# Editing a minibinder against a Vibrionaceae putative acetyltransferase

The starting design is an 84-residue minibinder that lies along an exposed strand of its target, a putative acetyltransferase from Vibrionaceae. All structures and binding effects here are inferred by computation, and none has been observed experimentally.

Target sequence: MFLSGTGIVYAIVLKETMEVIGTVSFPKIENGEGLLGYWLGVPYWGNGYATEASSLLISYMKEHRGLTQLQVTHLADNARSRSVINKLGVTYKGNQINHLQGKEREVCVYISTL

Starting binder sequence: MKKYSGDYPLIIESPDIYQYLVRGFDPEEAKKYYEENKDEFGKEGKEIQKRLVKLYKENPPEESSYSEEELKERLKIIEEILNN

The two are predicted to dock like this:
Amino acid sequence: MFLSGTGIVYAIVLKETMEVIGTVSFPKIENGEGLLGYWLGVPYWGNGYATEASSLLISYMKEHRGLTQLQVTHLADNARSRSVINKLGVTYKGNQINHLQGKEREVCVYISTL
Amino acid sequence: MKKYSGDYPLIIESPDIYQYLVRGFDPEEAKKYYEENKDEFGKEGKEIQKRLVKLYKENPPEESSYSEEELKERLKIIEEILNN
């Protein structure tokens, strides 16, 4: 069954207001390697929420779910995502072409051994 | 995962609807997963999913694997699952 054991998704919720502001996830996990994904609604950008939520999920997956390698990407021209990703302590690996939003886009790829 | 203190966000495990939106799962597989796990997430989990769908519609991600048209179709299917 494709859904079973292949990924995990968490909602990001502001603790004080209980507002739902986005998600953080590992949509693909294979052989201990996980691709990190996140998104925030535009009103919630610029507050460090994506970095903190991602860091917490990475720690949880390392501690409890056997994550041994992390991969994360951002569009080559996306300075906001680059800023979030740089704060995660990952290493730039290079660029590749991904199929995003129905077209091929260049992304920067980062990895970390956990 | 309620390890944050202060004003930083909490992370709450959600049903597999976001995986359907970003992973290309079959609508039937997504529905089956939701039905099998919805009692685990309760009324609060369902409400979180509804709010995620609303937020997603108002703020589509920049780096989705899906075209705008595909995302709209998938959001419609998710809304049908959540409203049953």

Binder Leu10, Ile12 and Ser14 form backbone hydrogen bonds with target Val13, Ala11 and Val9, respectively. The binder's third helix covers target Val20 to Thr23 and Trp39, while a following loop brings binder Glu62 and Glu63 to target Asn78. Each mutant is compared with the parent, the best design so far, and all edits are in the binder.

## 1. What does p.Ser65Pro do in a binder loop?

Prediction: The modelled interface is essentially unchanged, so the parent stays. Ser65 only grazes target Leu100 and Gln101. Proline, which restricts the backbone, forms a main-chain hydrogen bond with Gln101 to no evident advantage.

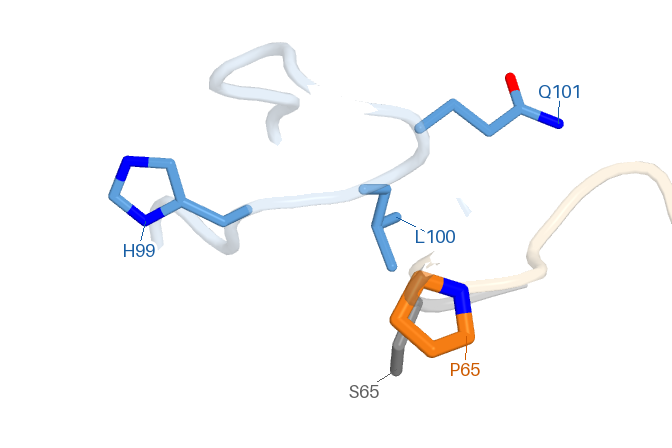
The p.Ser65Pro edit beside target Leu100 and Gln101, with the old side chain gray, the new one orange and target residues blue. Here and below, any dashes link polar atoms that lie close in one sampled model; the discussion ignores those that don't recur across predictions.

## 2. How do p.Leu10Asp and p.Glu62Gln fare together?

Prediction: The mutant is about level with the parent and is set aside. In the strand, Asp10 keeps leucine's backbone bond to target Val13 and its contact with Lys15. Neutral Gln62 gives up the bond to target Asn78 and the salt bridge to Arg80, bonding through its backbone to Gln101 instead.

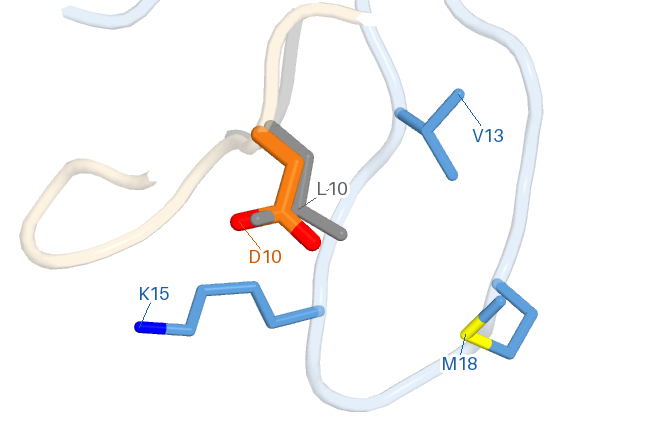
The p.Leu10Asp edit near target Val13, Lys15 and Met18.

## 3. What follows from p.Phe25His?

Prediction: Predicted affinity holds steady, and the parent remains. Neither ring at this loop position keeps in contact with the target. Binder Leu10 newly touches target Met18, and binder Ser14 packs against target Val9, with little effect.

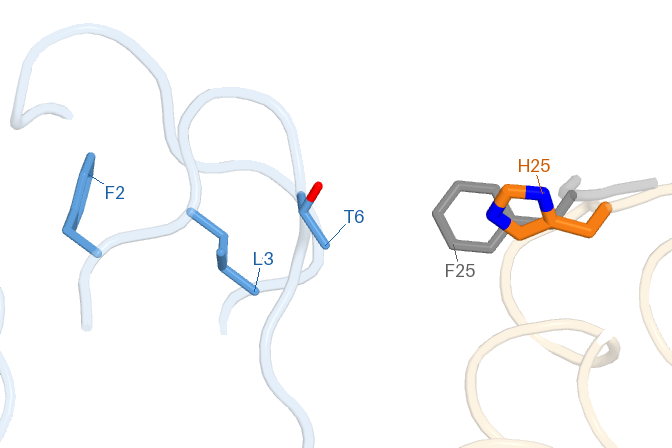
The p.Phe25His edit near target Phe2, Leu3 and Thr6.

## 4. How does the third helix respond to p.Leu52Met?

Prediction: The modelled interface deteriorates, and the edit is dropped. Leu52 rests on target Val20, Gly22 and Thr23. Methionine reaches Ala11 but leaves Gly22, while binder Leu55 picks up Val20. Branched leucine may fill the shallow surface over the glycine better than a flexible, unbranched chain.

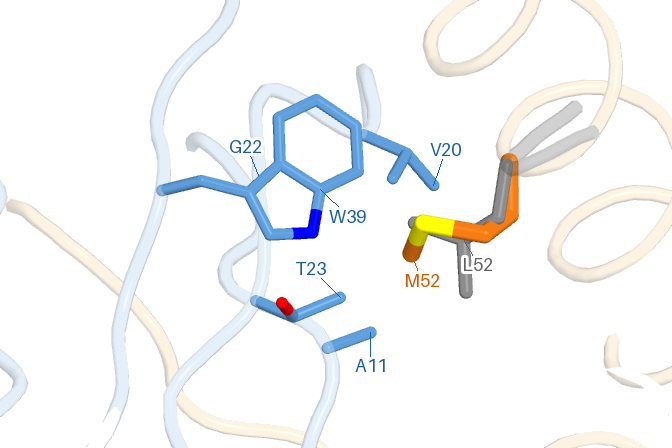
The p.Leu52Met edit among target Ala11, Val20, Gly22, Thr23 and Trp39.

## 5. What does p.Ile12Leu change in the strand?

Prediction: By the score it is a tie, so isoleucine stays. Binder Ile12 bonds to the backbone of target Ala11 and touches Val13, whereas leucine packs against target Tyr10, Ile12, Val24 and Leu57. Binder Leu10 also reaches target Ala53, and binder Met1 bonds to target Tyr10 and Tyr60. The strand may have shifted, trading backbone pairing for hydrophobic contact.

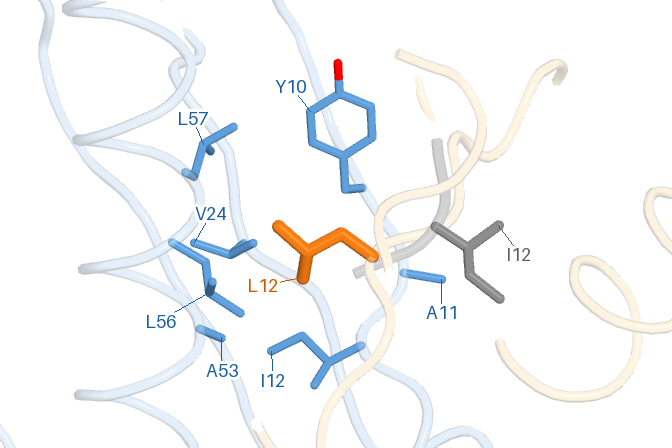
The p.Ile12Leu edit with target Tyr10, Ile12, Val24 and Leu57.

## 6. What comes of p.Met1Phe with p.Tyr8His?

Prediction: No appreciable change in binding is predicted, and neither edit is kept. Position 1 has no lasting target contact either way. Loop residue Tyr8 lies against target Glu52, while His8 touches Tyr49 and pairs its backbone with Lys15. Binder Tyr33 also meets target Phe2.

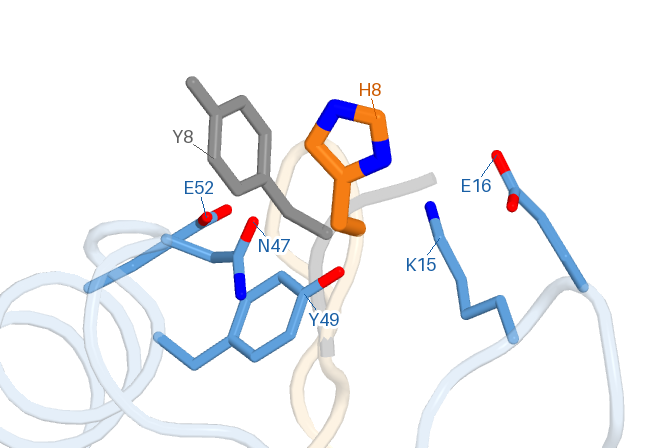
The p.Tyr8His edit near target Lys15, Tyr49 and Glu52.

## 7. What is the effect of p.Pro9Val?

Prediction: The edit is predicted to strengthen binding, and this mutant becomes the parent. Proline sits in the binder strand, only brushing the target. Valine settles against target Ile12, Tyr49, Glu52 and Ala53, and its backbone bonds to Glu52. The likely reason is that valine suits a strand, offers a compact hydrophobic side chain and restores the backbone NH that proline lacks.

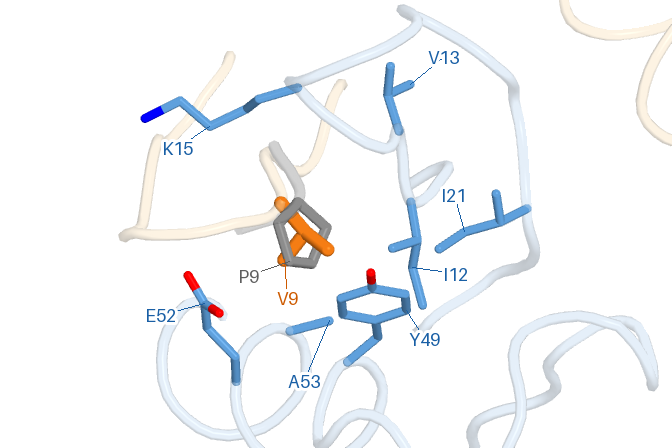
The p.Pro9Val edit among target Ile12, Tyr49, Glu52 and Ala53.

## 8. Does p.Tyr20His matter in the first helix?

Prediction: The modelled interface is comparable, and the parent stands. Neither residue holds a target contact. Nearby, binder Tyr18 comes away from target Thr23 and Trp39 without apparent cost.

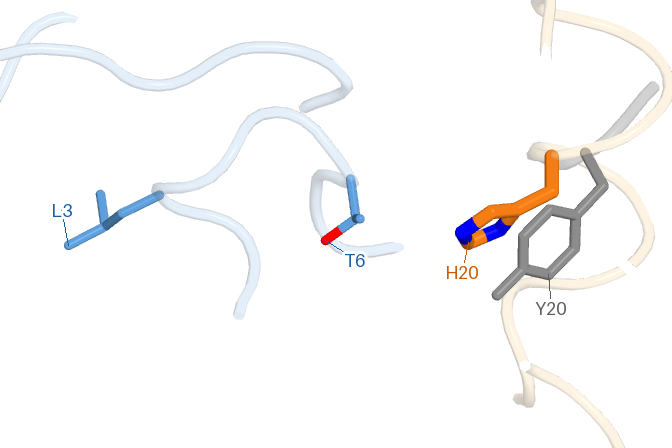
The p.Tyr20His edit near target Leu3 and Thr6.

## 9. How does the strand take p.Ile12Thr?

Prediction: Predicted affinity hardly moves, so the edit is not adopted. Threonine, also beta-branched, preserves the backbone bond to target Ala11 but loses isoleucine's packing with Val13. Binder Val9 gains contact with target Leu14 and binder Tyr18 bonds to target Thr23, while binder Ser5 releases target Lys15.

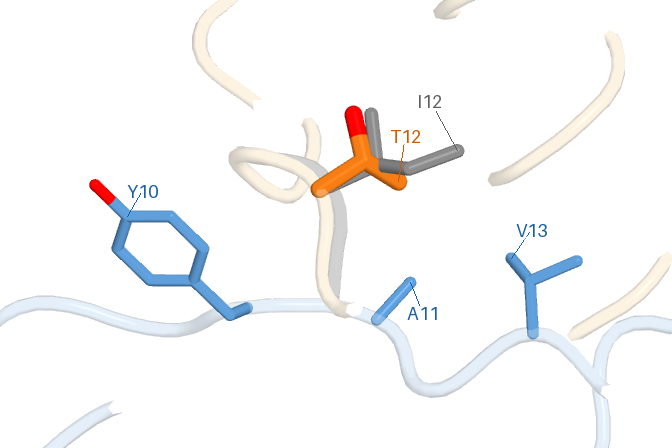
The p.Ile12Thr edit beside target Tyr10, Ala11 and Val13.

## 10. What happens when p.Glu63Arg reverses a loop charge?

Prediction: The two designs are much alike by the score, and glutamate stays. Glu63 lies against target His74 and Leu75, bonding to the latter's backbone. The longer arginine bonds to target Thr73 and leans on Leu100, perhaps an even exchange.

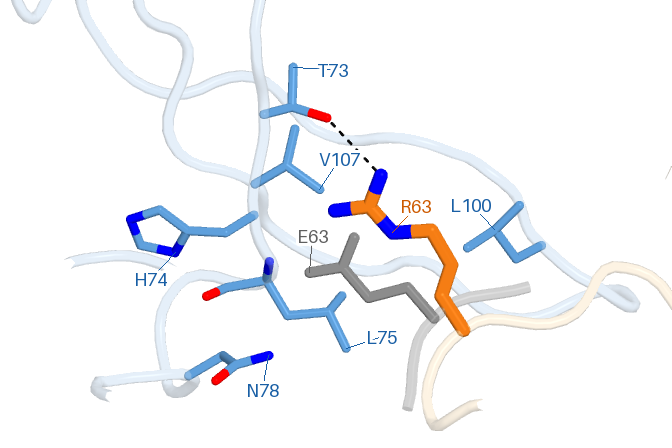
The p.Glu63Arg edit with target Thr73, His74, Leu75 and Leu100.

## 11. What do p.Tyr18Trp, p.Gln19His and p.Tyr56Met do jointly?

Prediction: The modelled interface improves, and all three pass into the new parent. In the first helix, Tyr18 packs against target Thr23 and Trp39, whereas tryptophan only skims Val9 and Thr23. Position 19 moves from target Val9 to Gly7. In the third helix, Met56 keeps tyrosine's contact with target Trp39. These contacts do not explain the gain, and no single edit can be credited.

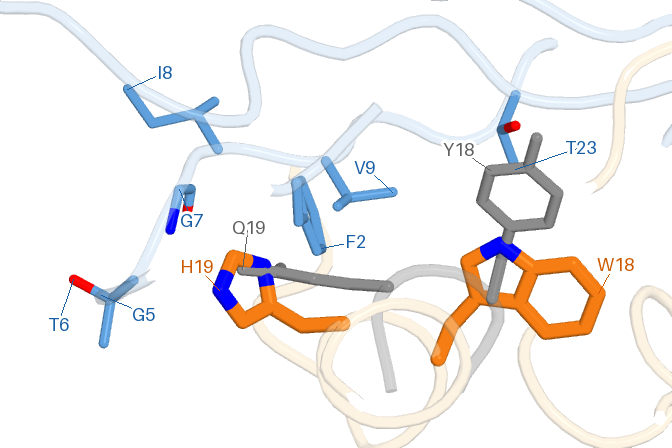
The p.Gln19His and p.Tyr18Trp edits near target Gly7, Val9 and Thr23.

## 12. How does the pair p.Ser14Thr and p.Asp16Gly perform?

Prediction: Predicted affinity increases, and both edits are carried forward. Just past the strand, Thr14 retains serine's backbone pairing with target Val9, adds a side-chain bond to that backbone and packs against Val9, Tyr10 and Ala11. Position 16 has no stable contact before or after, but binder Val22 now meets target Val9 and Pro27. Threonine's methyl may snug the fit and glycine may ease the turn, though their effects are not separated.

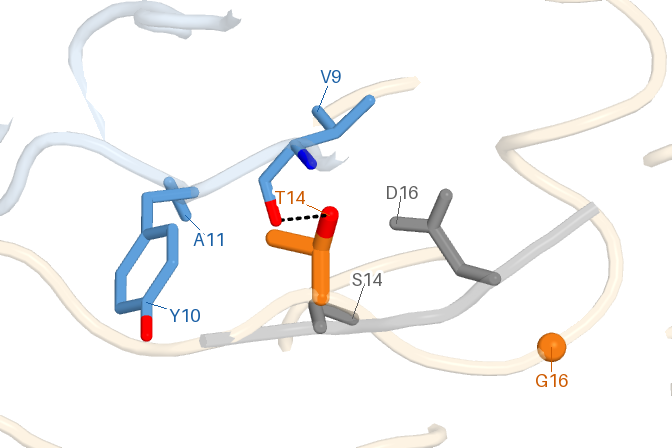
The p.Ser14Thr and p.Asp16Gly edits with target Val9, Tyr10 and Ala11.

## 13. What does p.Glu36Lys do in the second helix?

Prediction: The modelled interface is effectively the same, leaving the parent in place. Neither side chain engages the target, which probably explains the indifference to charge.

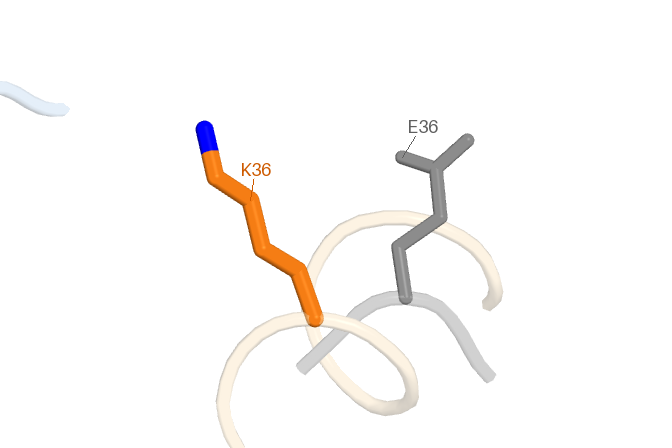
The p.Glu36Lys edit, with no target residue close enough to be drawn.

## 14. What results from p.Lys2Ile, p.Gly6His and p.Ile12Arg?

Prediction: This mutant is inferior by the score and is discarded. Ile2 cannot make lysine's side-chain bond to target Tyr60. His6 swaps glycine's backbone bond to target Lys15 for one to Glu52 and touches Leu56. Arg12 still pairs with target Ala11 but leaves Val13, and binder Tyr4 loses target Tyr10 and Tyr60. A loosened N-terminal segment may be responsible, since Thr12 also loses Val13 without a net penalty.

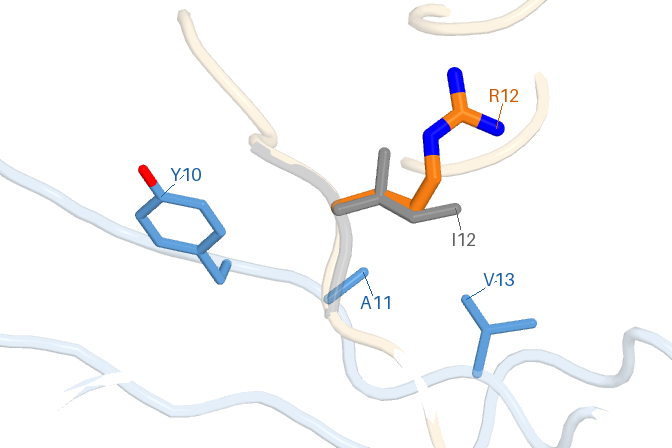
The p.Ile12Arg edit beside target Tyr10, Ala11 and Val13.

## 15. How does p.Ser65Pro behave in the current parent?

Prediction: Again the predicted effect on binding is negligible, and serine stays. Proline replaces glancing contacts around target Leu100 to Gly102 with the same backbone bond to Gln101, and binder His19 gains contact with target Val9.

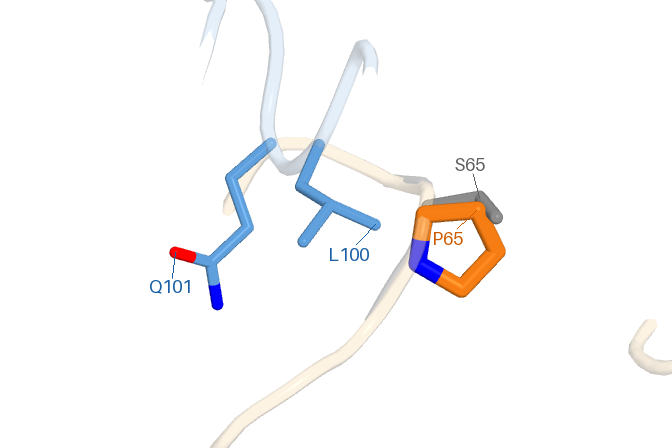
The p.Ser65Pro edit next to target Leu100 and Gln101.

## 16. Where do p.Gly6Lys, p.Tyr8Gly and p.Leu10Glu lead?

Prediction: Together they are predicted to weaken binding, so the parent is retained. Lys6 loses glycine's backbone bond to target Lys15. Gly8 still pairs with Lys15 but forfeits tyrosine's contacts with target Tyr49 and Glu52. Glu10 keeps its backbone bond to target Val13 without packing against it. Binder Asp7 now sits near the like-charged target Glu52, and binder Arg23 leaves target Gly7. Lost packing and repulsion may both contribute, but no edit is isolated.

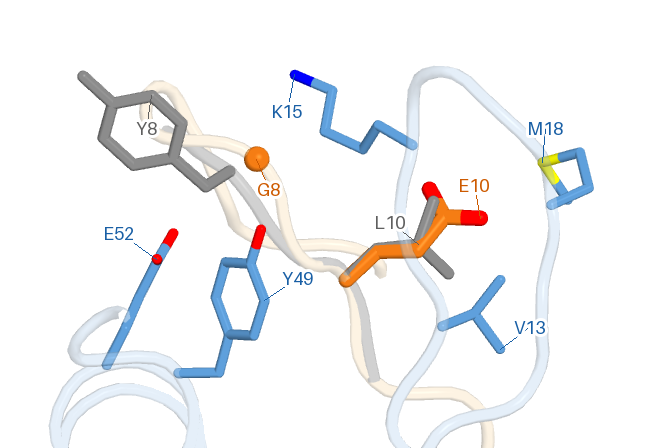
The p.Leu10Glu and p.Tyr8Gly edits near target Val13, Lys15, Tyr49 and Glu52.

## What does this target want from a binder?

The best design is mutant 12, carrying p.Pro9Val, p.Ser14Thr, p.Asp16Gly, p.Tyr18Trp, p.Gln19His and p.Tyr56Met. It is far superior to the start by the score, and its interface is predicted with confidence.

Final binder sequence: MKKYSGDYVLIIETPGIWHYLVRGFDPEEAKKYYEENKDEFGKEGKEIQKRLVKLMKENPPEESSYSEEELKERLKIIEEILNN

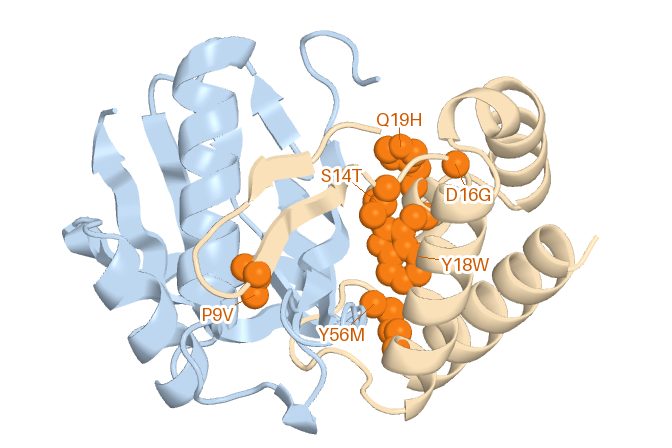
The final complex, with the target pale blue, the binder pale orange and side chains that differ from the start as orange spheres.

The predictions favor backbone pairing from binder positions 8, 10, 12 and 14 along target Val9 to Lys15. The clearest side-chain preference is valine over proline at binder position 9, which joins Ile11 against target Ile12 and Ala53. Binder position 12 tolerates leucine or threonine, while Thr14 and Gly16 are favored as a pair, and Trp18, His19 and Met56 as a trio.

The third helix presents hydrophobic side chains at 48, 52, 55 and 56 to the target surface from Val20 to Thr23 and Trp39. Acidic binder residues 62 and 63 add polar contacts, though these appear replaceable.

The predictions argue against methionine at binder position 52. Less certainly, because the edits come in groups, they discourage replacing binder Gly6 or stripping the contacts of Lys2 and Tyr8.